# Mutating a minibinder against a Nudix hydrolase domain-containing protein

The target was a Nudix hydrolase domain-containing protein.

Target sequence: MASPGSQRKAFSVAIFARHQARVLLIHHHRLKTWLPVGGELEEGETPLQAAHRELREETGLSGKFVESQSSVHGTPNGFIGYEEHAAGSKGLHMNFCFLADVDTDVIKPNEEFSNIRWVSSSTEIEDAPLNVKQILSKIL

Starting binder sequence: MSDEEEDRRFNRQMAESYRAMLAALEQYMDERPEYDEETRREMIEHLREQFRAIAEAYARRRRRR

Backbone model:
């Protein structure tokens, strides 16, 4: 759990890119764990705008952020929940999570990730945060 | 699309998105005892500040056009 005190806090997004009942996880070089793609919001971005940008920048993919199943009016397409996690030297990420369907599992090379993996169930990954595994169990 | 129509669409989308994100944040905090009333207020203010910054960035873009 991240230290709460005077720690830096930033809003961020995560994108669970899904292809043929598998979800993309990346092994983050800095954080040394399996995570969905994502990153911090830029000034002037909504969470959904940031989700599209981060997915494109980190993987080259354009995702279809599908209509939300939430009963909350105005929920952005693809939005599947809010959570918080430690982001190492970047402090606490106040994270908005999205599901996006993609039409290929071929991604651009990205030196920020030490590895990538397309998983078909939450039980395939032990070294991932609990919240990531919980989301995977809902969308797979 | 007219400038006035664009502004109305932006404002509507912002209000809807804020409400949805706030609901998600409040649900998260409701499930966790470490969020006392002061911390809860602080987190909600962070969200409000983020959306205020989005609106300010939109206004800056409008002035440059």

All structures and binding effects described here were predicted by computation, not measured.

## Variant 1

Mutating the binder's Ala20 to Ile, Ile54 to His and Arg61 to Asn gave a large predicted loss in affinity. No reliable binding mode was found. Ala20 had rested against target Thr75, and Ile54 against the target's Gly44, Glu45 and Thr46, while Arg61 only grazed target Gly44. Bulkier or more polar side chains may have fitted these loops poorly.

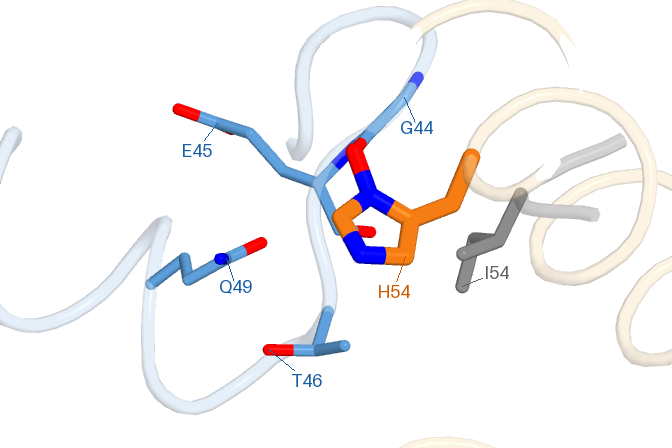
Binder Ile54 to His near target Gly44, Glu45 and Thr46, with the old side chain gray, the new one orange and target residues blue. These views use one predicted model apiece and draw its polar contacts as dashes; the text counts only contacts that most of the models share.

## Variant 2

With Leu25 to Ser, Ala57 to Gly and Arg61 to Ile, the binder's predicted hold on the target loosened greatly, and its placement became uncertain. Leu25 had lain against target Tyr82, an aromatic surface that small, polar serine would probably cover poorly. The other positions had only brushed target Gly44.

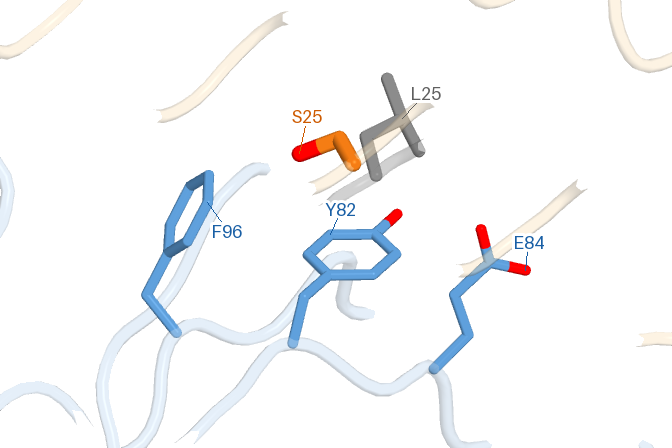
Binder Leu25 to Ser, overlaid on the parent's pose, near target Tyr82, Glu84 and Phe96.

## Variant 3

For Gln13 to Glu and Ala57 to Gly, the computed consequence was much worse binding, with no dependable complex. Gln13 had made no lasting contact and Ala57 had scarcely reached target Gly44, so the contacts did not explain the loss.

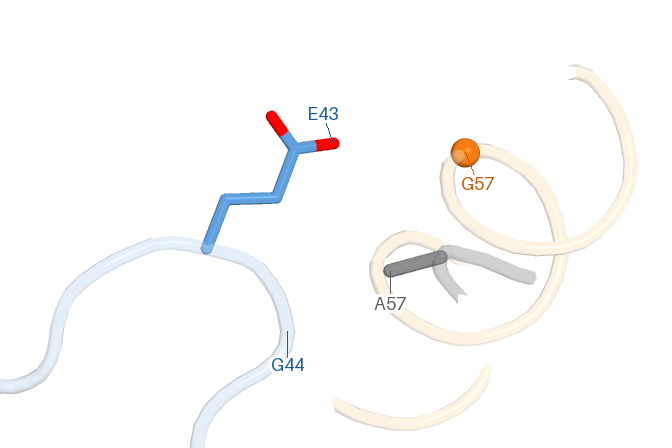
Binder Ala57 to Gly, overlaid on the parent's pose, near target Glu43 and Gly44.

## Variant 4

The variant carrying Leu25 to Ile, Tyr28 to Leu and Glu34 to Gln was predicted to be strongly affinity-lowering. It could not be placed reliably. Tyr28 had stretched across target Tyr82, Glu83 and Glu84, Leu25 had shared the first of these, and Glu34 had no persistent partner. Removing the ring and altering its neighbour's branching may have spoiled that fit.

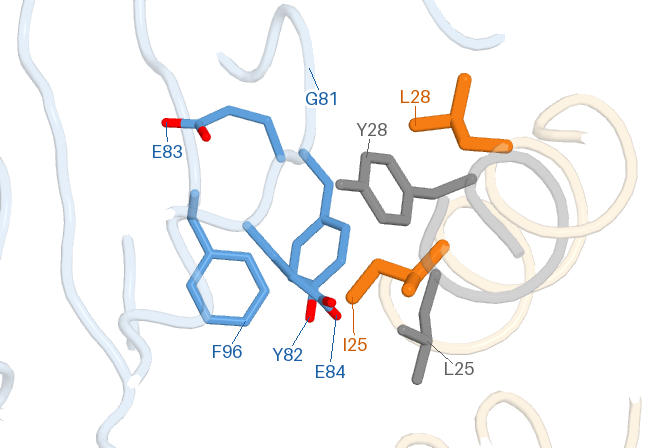
Binder Tyr28 to Leu and Leu25 to Ile near target Tyr82, Glu83 and Glu84.

## Variant 5

Mutating Met14 to Leu, Glu16 to Gln and His46 to Arg gave a predicted gain in affinity. Arg46 kept histidine's contact with target Phe11 and also reached target Lys9 and Met94. This brought like charges together, but the binder's Glu42 gained a salt bridge to target Lys9, perhaps offsetting the repulsion. Gln16 preserved the hydrogen bond to target His73, while Leu14 touched target Thr46 less than methionine had.

Arginine's longer reach was a plausible contributor, although no mutation was tested alone. This variant became the parent sequence for further mutations.

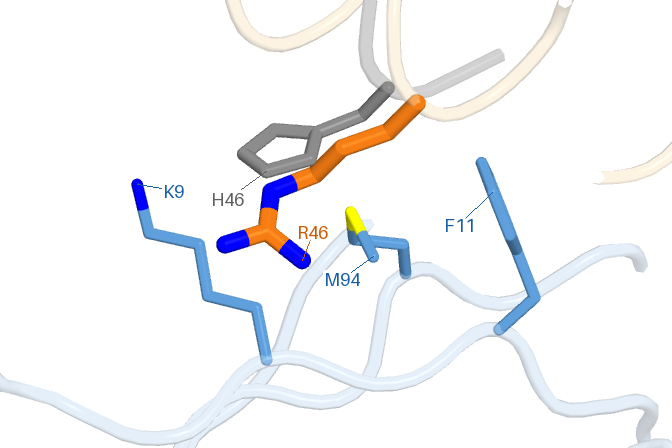
Binder His46 to Arg near target Lys9, Phe11 and Met94.

## Variant 6

With Ala20 to Arg and Leu47 to Pro, the modelled grip weakened sharply, leaving no trustworthy arrangement. Leu47 had supplied hydrophobic contact with target Phe11 and Phe96. Proline lacks the backbone hydrogen-bond donor that a helix needs and probably disturbed the binder's second helix, while arginine may have crowded target Thr75.

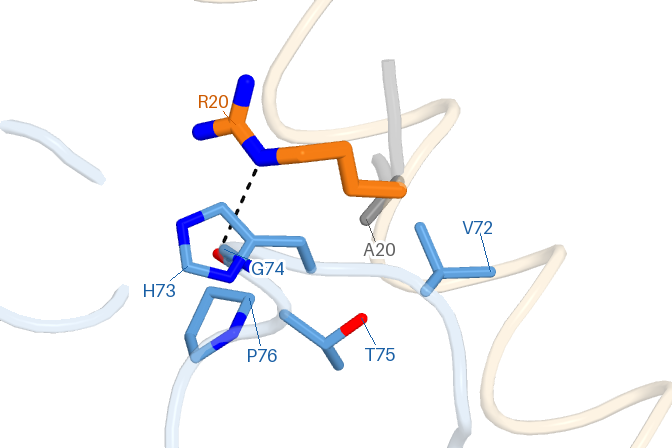
Binder Ala20 to Arg near target His73, Gly74 and Thr75.

## Variant 7

For Leu25 to Tyr and Tyr35 to His, binding was predicted to worsen greatly. Tyr25 still met target Tyr82, but the shorter His35 lost tyrosine's hydrogen bond to target Glu84. That loss, or the extra bulk at position 25, may have outweighed a new hydrogen bond from binder Arg46 to the backbone of target Lys9.

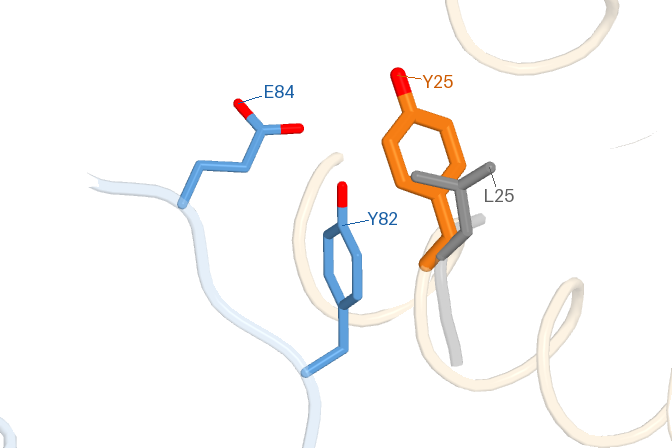
Binder Leu25 to Tyr near target Tyr82 and Glu84.

## Variant 8

The combination of Tyr28 to Asp, Tyr35 to Arg and Ile54 to Tyr was computed to be strongly affinity-lowering. Its bound position was unresolved. In the parent's arrangement, aspartate would replace a broad ring with negative charge beside target Glu83 and Glu84. The variant also removed the tyrosine that hydrogen-bonded to target Glu84 and added bulk near target Gly44, so each mutation was a possible cause.

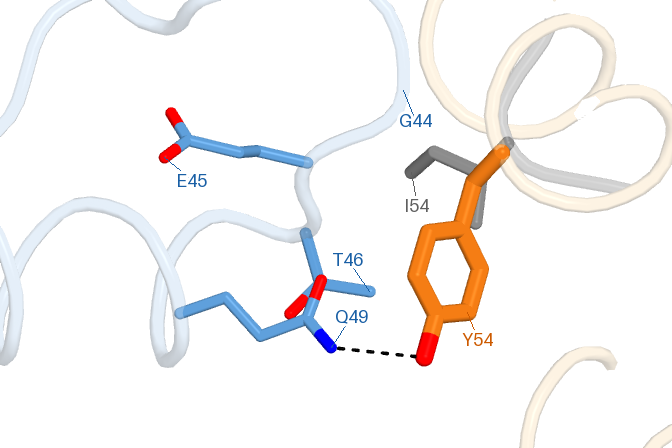
Binder Ile54 to Tyr near target Gly44, Glu45 and Thr46.

## Variant 9

Mutating Met21 to Ala, Phe51 to Met and Arg60 to Ile brought a steep predicted fall in affinity, and no convincing complex emerged. Met21 had nestled among target Pro47, Pro76, Phe79 and Phe96, a hydrophobic patch probably beyond alanine's reach. Phe51 had also leaned on target Pro47, whereas Arg60 had merely skimmed target Glu43.

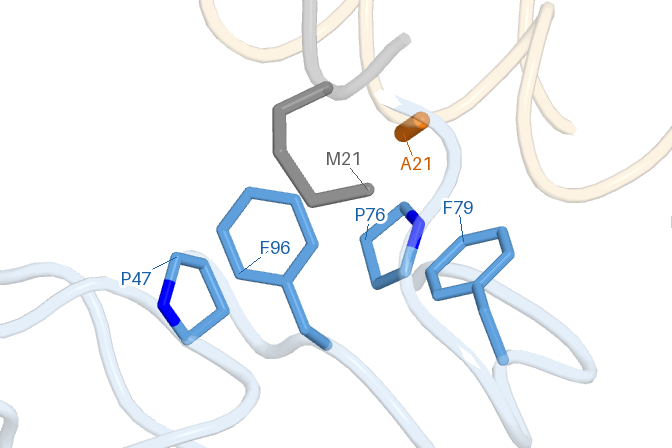
Binder Met21 to Ala near target Pro47, Pro76, Phe79 and Phe96.

## Variant 10

With Gln13 to Glu, Ile54 to Val and Arg61 to Lys, the binder's predicted hold tightened. Positions 13 and 61 had no stable contacts before or after, and Val54 retained those with target Gly44, Glu45 and Thr46. Binder Arg46 and Gln50 gained hydrogen bonds to the backbones of target Lys9 and Glu42, respectively. Binder Phe51 reached target Thr46, although Gln50 left target Phe11.

The smaller valine may have let the second helix settle closer, but its effect was not isolated. All three mutations entered the parent sequence.

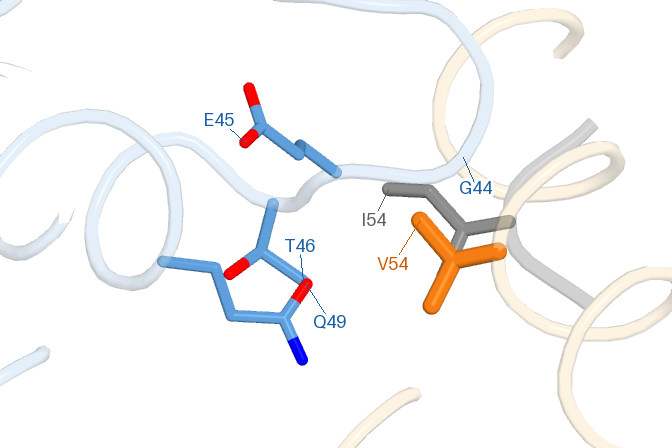
Binder Ile54 to Val near target Gly44, Glu45 and Thr46.

## Variant 11

For Met21 to Leu, Tyr35 to Asn and Arg46 to Tyr, the computed consequence was worse binding. Leu21 kept methionine's hydrophobic partners, but Asn35 lost touch with target Glu84. Tyr46 lay against target Lys9, Phe11 and Met94 without arginine's hydrogen bond to the backbone. The missing polar links may have mattered more than a new contact between binder Met43 and target Lys9.

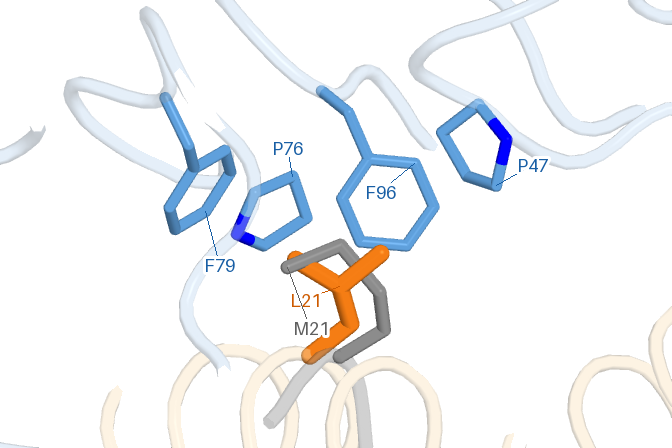
Binder Met21 to Leu near target Pro47, Pro76, Phe79 and Phe96.

## Variant 12

The variant carrying Met21 to Ala and Phe51 to Met was predicted to be strongly affinity-lowering, with no well-defined binding mode. It echoed variant 9 without altering Arg60. This pointed to methionine's place in the hydrophobic patch, phenylalanine's contact with target Thr46 and Pro47, or both, as important.

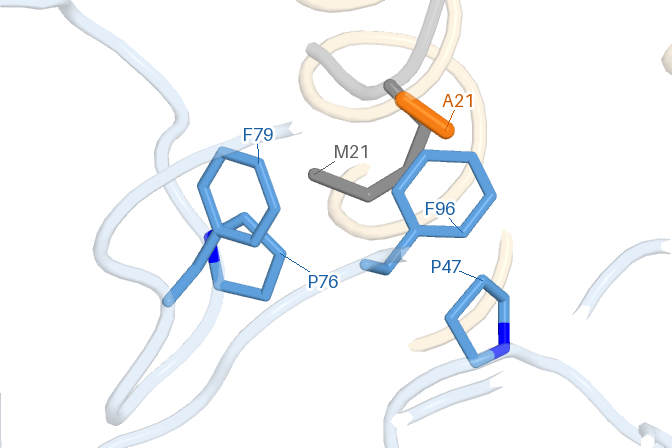
Binder Met21 to Ala beside target Pro47, Pro76, Phe79 and Phe96.

## Variant 13

Mutating Asp3 to Phe and Ala57 to Gly made no real difference to predicted affinity, and neither was kept. Neither position engaged the target consistently, before or after. Both mutations of variant 3 had now appeared separately without evident harm, suggesting that the earlier loss depended on their pairing or on the surrounding sequence.

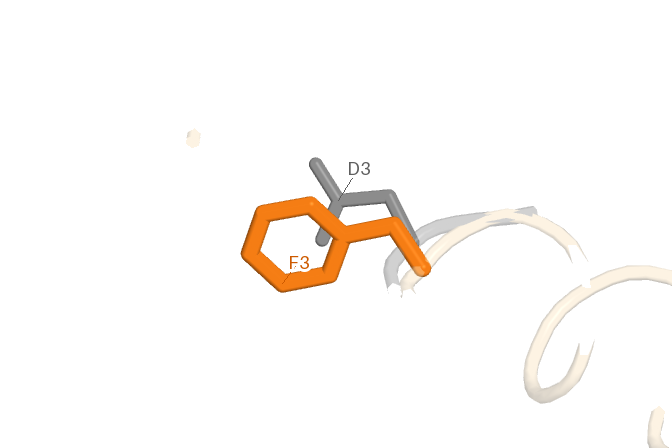
Binder Asp3 to Phe, with no target residue close enough to be drawn.

## Variant 14

With Ser17 to Ala and Met43 to Ile, the modelled hold on the target strengthened. Ile43 kept the contact with target Met94 and added target Phe11, whereas Ala17, like serine, only grazed target Gly74 and Pro76. Binder Leu25, Tyr35 and Glu42 gained packing against target Phe96, Glu84 and Lys9, respectively, while binder Leu47 lost target Phe96.

Branched isoleucine may have suited this nonpolar surface, and alanine may have steadied the first helix. Both were carried into the parent sequence.

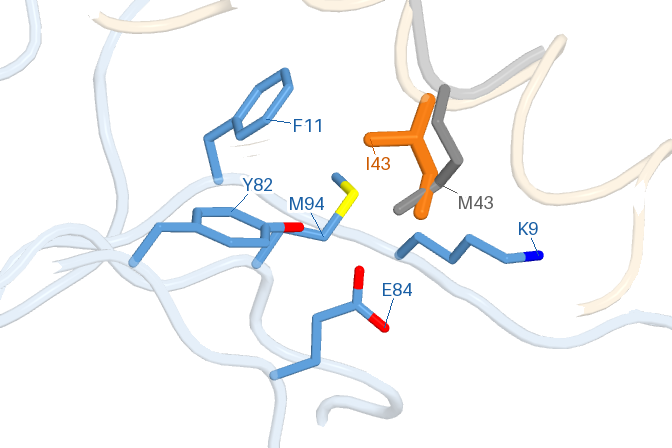
Binder Met43 to Ile near target Lys9, Phe11 and Met94.

## Variant 15

For Leu25 to Asp, Tyr28 to Phe and Phe51 to Trp, predicted binding deteriorated severely, and the binder's orientation was uncertain. Aspartate would put a charge where leucine had met target Tyr82 and Phe96, probably at a high cost in lost hydration. Removing the Tyr28 hydroxyl or enlarging the ring beside target Thr46 and Pro47 could also have contributed.

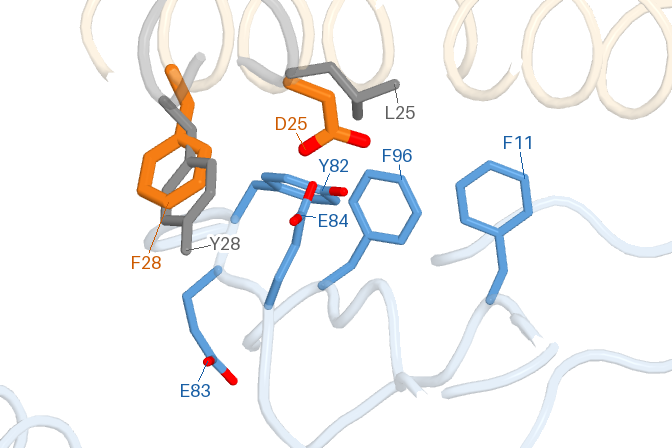
Binder Tyr28 to Phe and Leu25 to Asp, overlaid on the parent's pose, near target Tyr82, Glu84 and Phe96.

## Variant 16

The combination of Ala24 to Met, Met29 to Tyr and Ala57 to Thr was computed to be roughly affinity-preserving. Met24 kept target Phe79 and added target Val72, Tyr29 turned a glancing contact with target Glu84 into packing and a hydrogen bond, and Thr57 brushed target Gly44. The added contacts did not explain the unchanged result, and the parent sequence was retained.

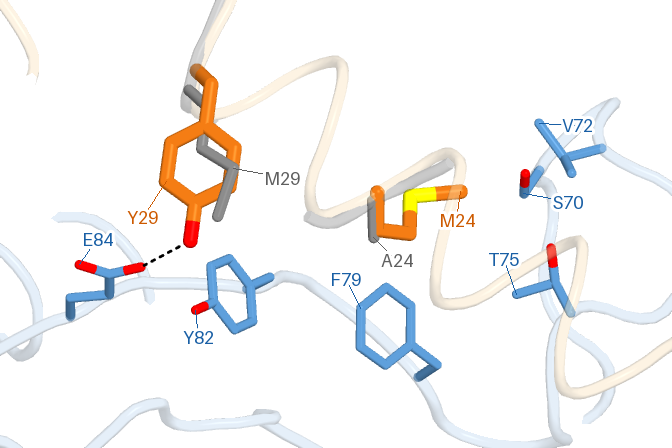
Binder Ala24 to Met and Met29 to Tyr near target Val72, Phe79 and Glu84.

## Variant 17

Mutating Ala20 to Tyr, Met21 to Phe and Tyr35 to Phe gave a predicted loss in affinity. Position 20 shifted from target Thr75 to Pro76 and Phe79, position 21 exchanged target Pro76 for Phe98, and binder Leu25 lost target Phe96. Phe35 still lay against target Glu84 but had no hydroxyl for the hydrogen bond. Either that omission or the rearranged packing could have been responsible.

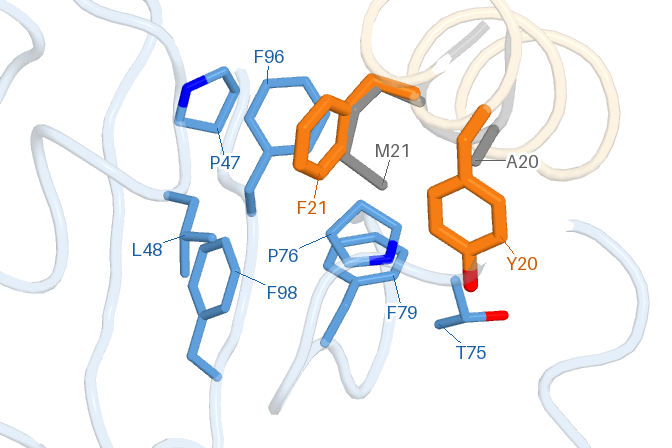
Binder Met21 to Phe and Ala20 to Tyr near target Pro76, Phe79, Phe96 and Phe98.

## Variant 18

With Ala24 to Arg, Leu25 to Glu and Ala53 to Tyr, the predicted hold loosened drastically, and no credible placement remained. Charged residues replaced nonpolar ones that had faced target Phe79, Tyr82 and Phe96, probably a poor exchange. Tyrosine also added bulk where Ala53 had lightly met target Glu43 and Gly44.

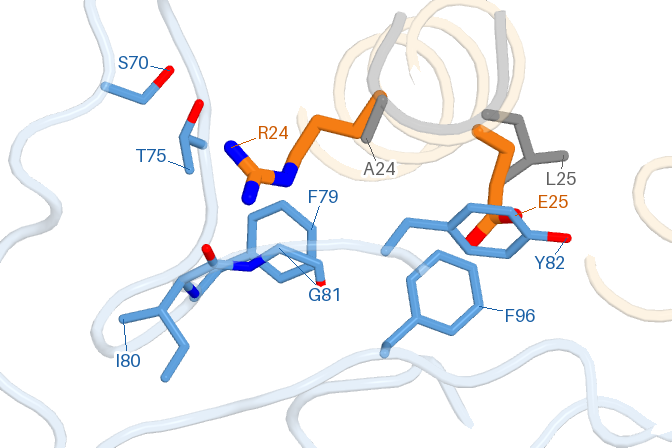
Binder Leu25 to Glu and Ala24 to Arg, overlaid on the parent's pose, near target Phe79, Tyr82 and Phe96.

## Variant 19

For Gln50 to Leu, Ala53 to Val and Val54 to Phe, the computed consequence was far weaker binding, without a reliable complex. Gln50 had hydrogen-bonded to the backbone of target Glu42 and Glu45, which a leucine side chain cannot do. Phenylalanine at position 54 may also have crowded this loop, as suspected for histidine and tyrosine.

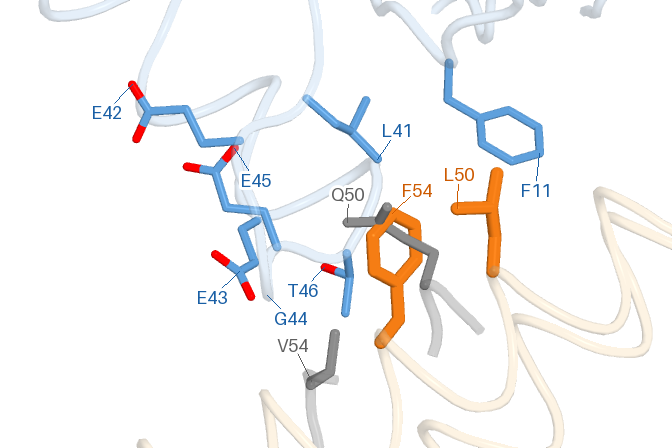
Binder Gln50 to Leu and Val54 to Phe near target Leu41, Glu42, Gly44 and Glu45.

## The final design and what the target favors

Variant 14 was the best design overall and was predicted to bind far better than the start. It combined Gln13 to Glu, Met14 to Leu, Glu16 to Gln, Ser17 to Ala, Met43 to Ile, His46 to Arg, Ile54 to Val and Arg61 to Lys.

Final binder sequence: MSDEEEDRRFNRELAQAYRAMLAALEQYMDERPEYDEETRREIIERLREQFRAVAEAYARKRRRR

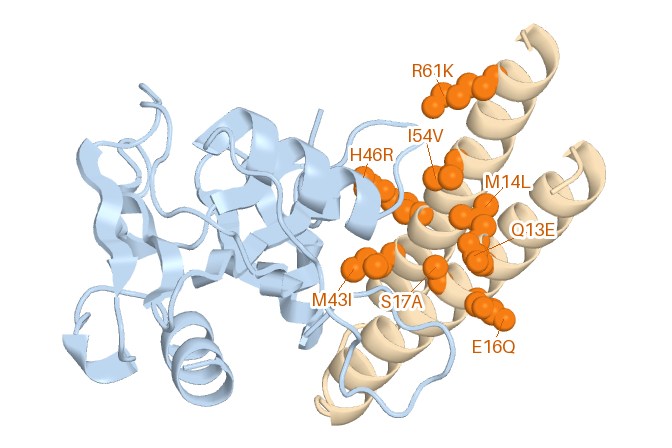
The whole final complex, with the target pale blue, the binder pale orange and side chains that differ from the start as orange spheres.

Because mutations always came in groups, the preferences at single positions remained inferences. On the binder's first helix, the predictions favored flexible, nonpolar Met21 among target Pro47, Pro76, Phe79 and Phe96, aliphatic Leu25 against target Tyr82 and Phe96, and aromatic Tyr28 across target Tyr82, Glu83 and Glu84. On the second helix, they favored hydrophobic Ile43 and Leu47 at target Phe11, the Phe51 ring at target Thr46 and Pro47, and compact Val54 against the loop around target Glu45.

Around this core, the favored designs supplied well-placed polar groups. Binder Gln16 hydrogen-bonded to target His73, Tyr35 to target Glu84, Arg46 to the backbone of target Lys9, and Gln50 to the backbone of target Glu42 and Glu45. Binder Glu42 formed a salt bridge with target Lys9.

The predictions argued against large side chains at binder position 20, alanine at 21, polar or charged residues at 25, proline at 47 and rings at 54. They also favored avoiding any replacement that gave up the hydrogen bonds of Tyr35 or Gln50.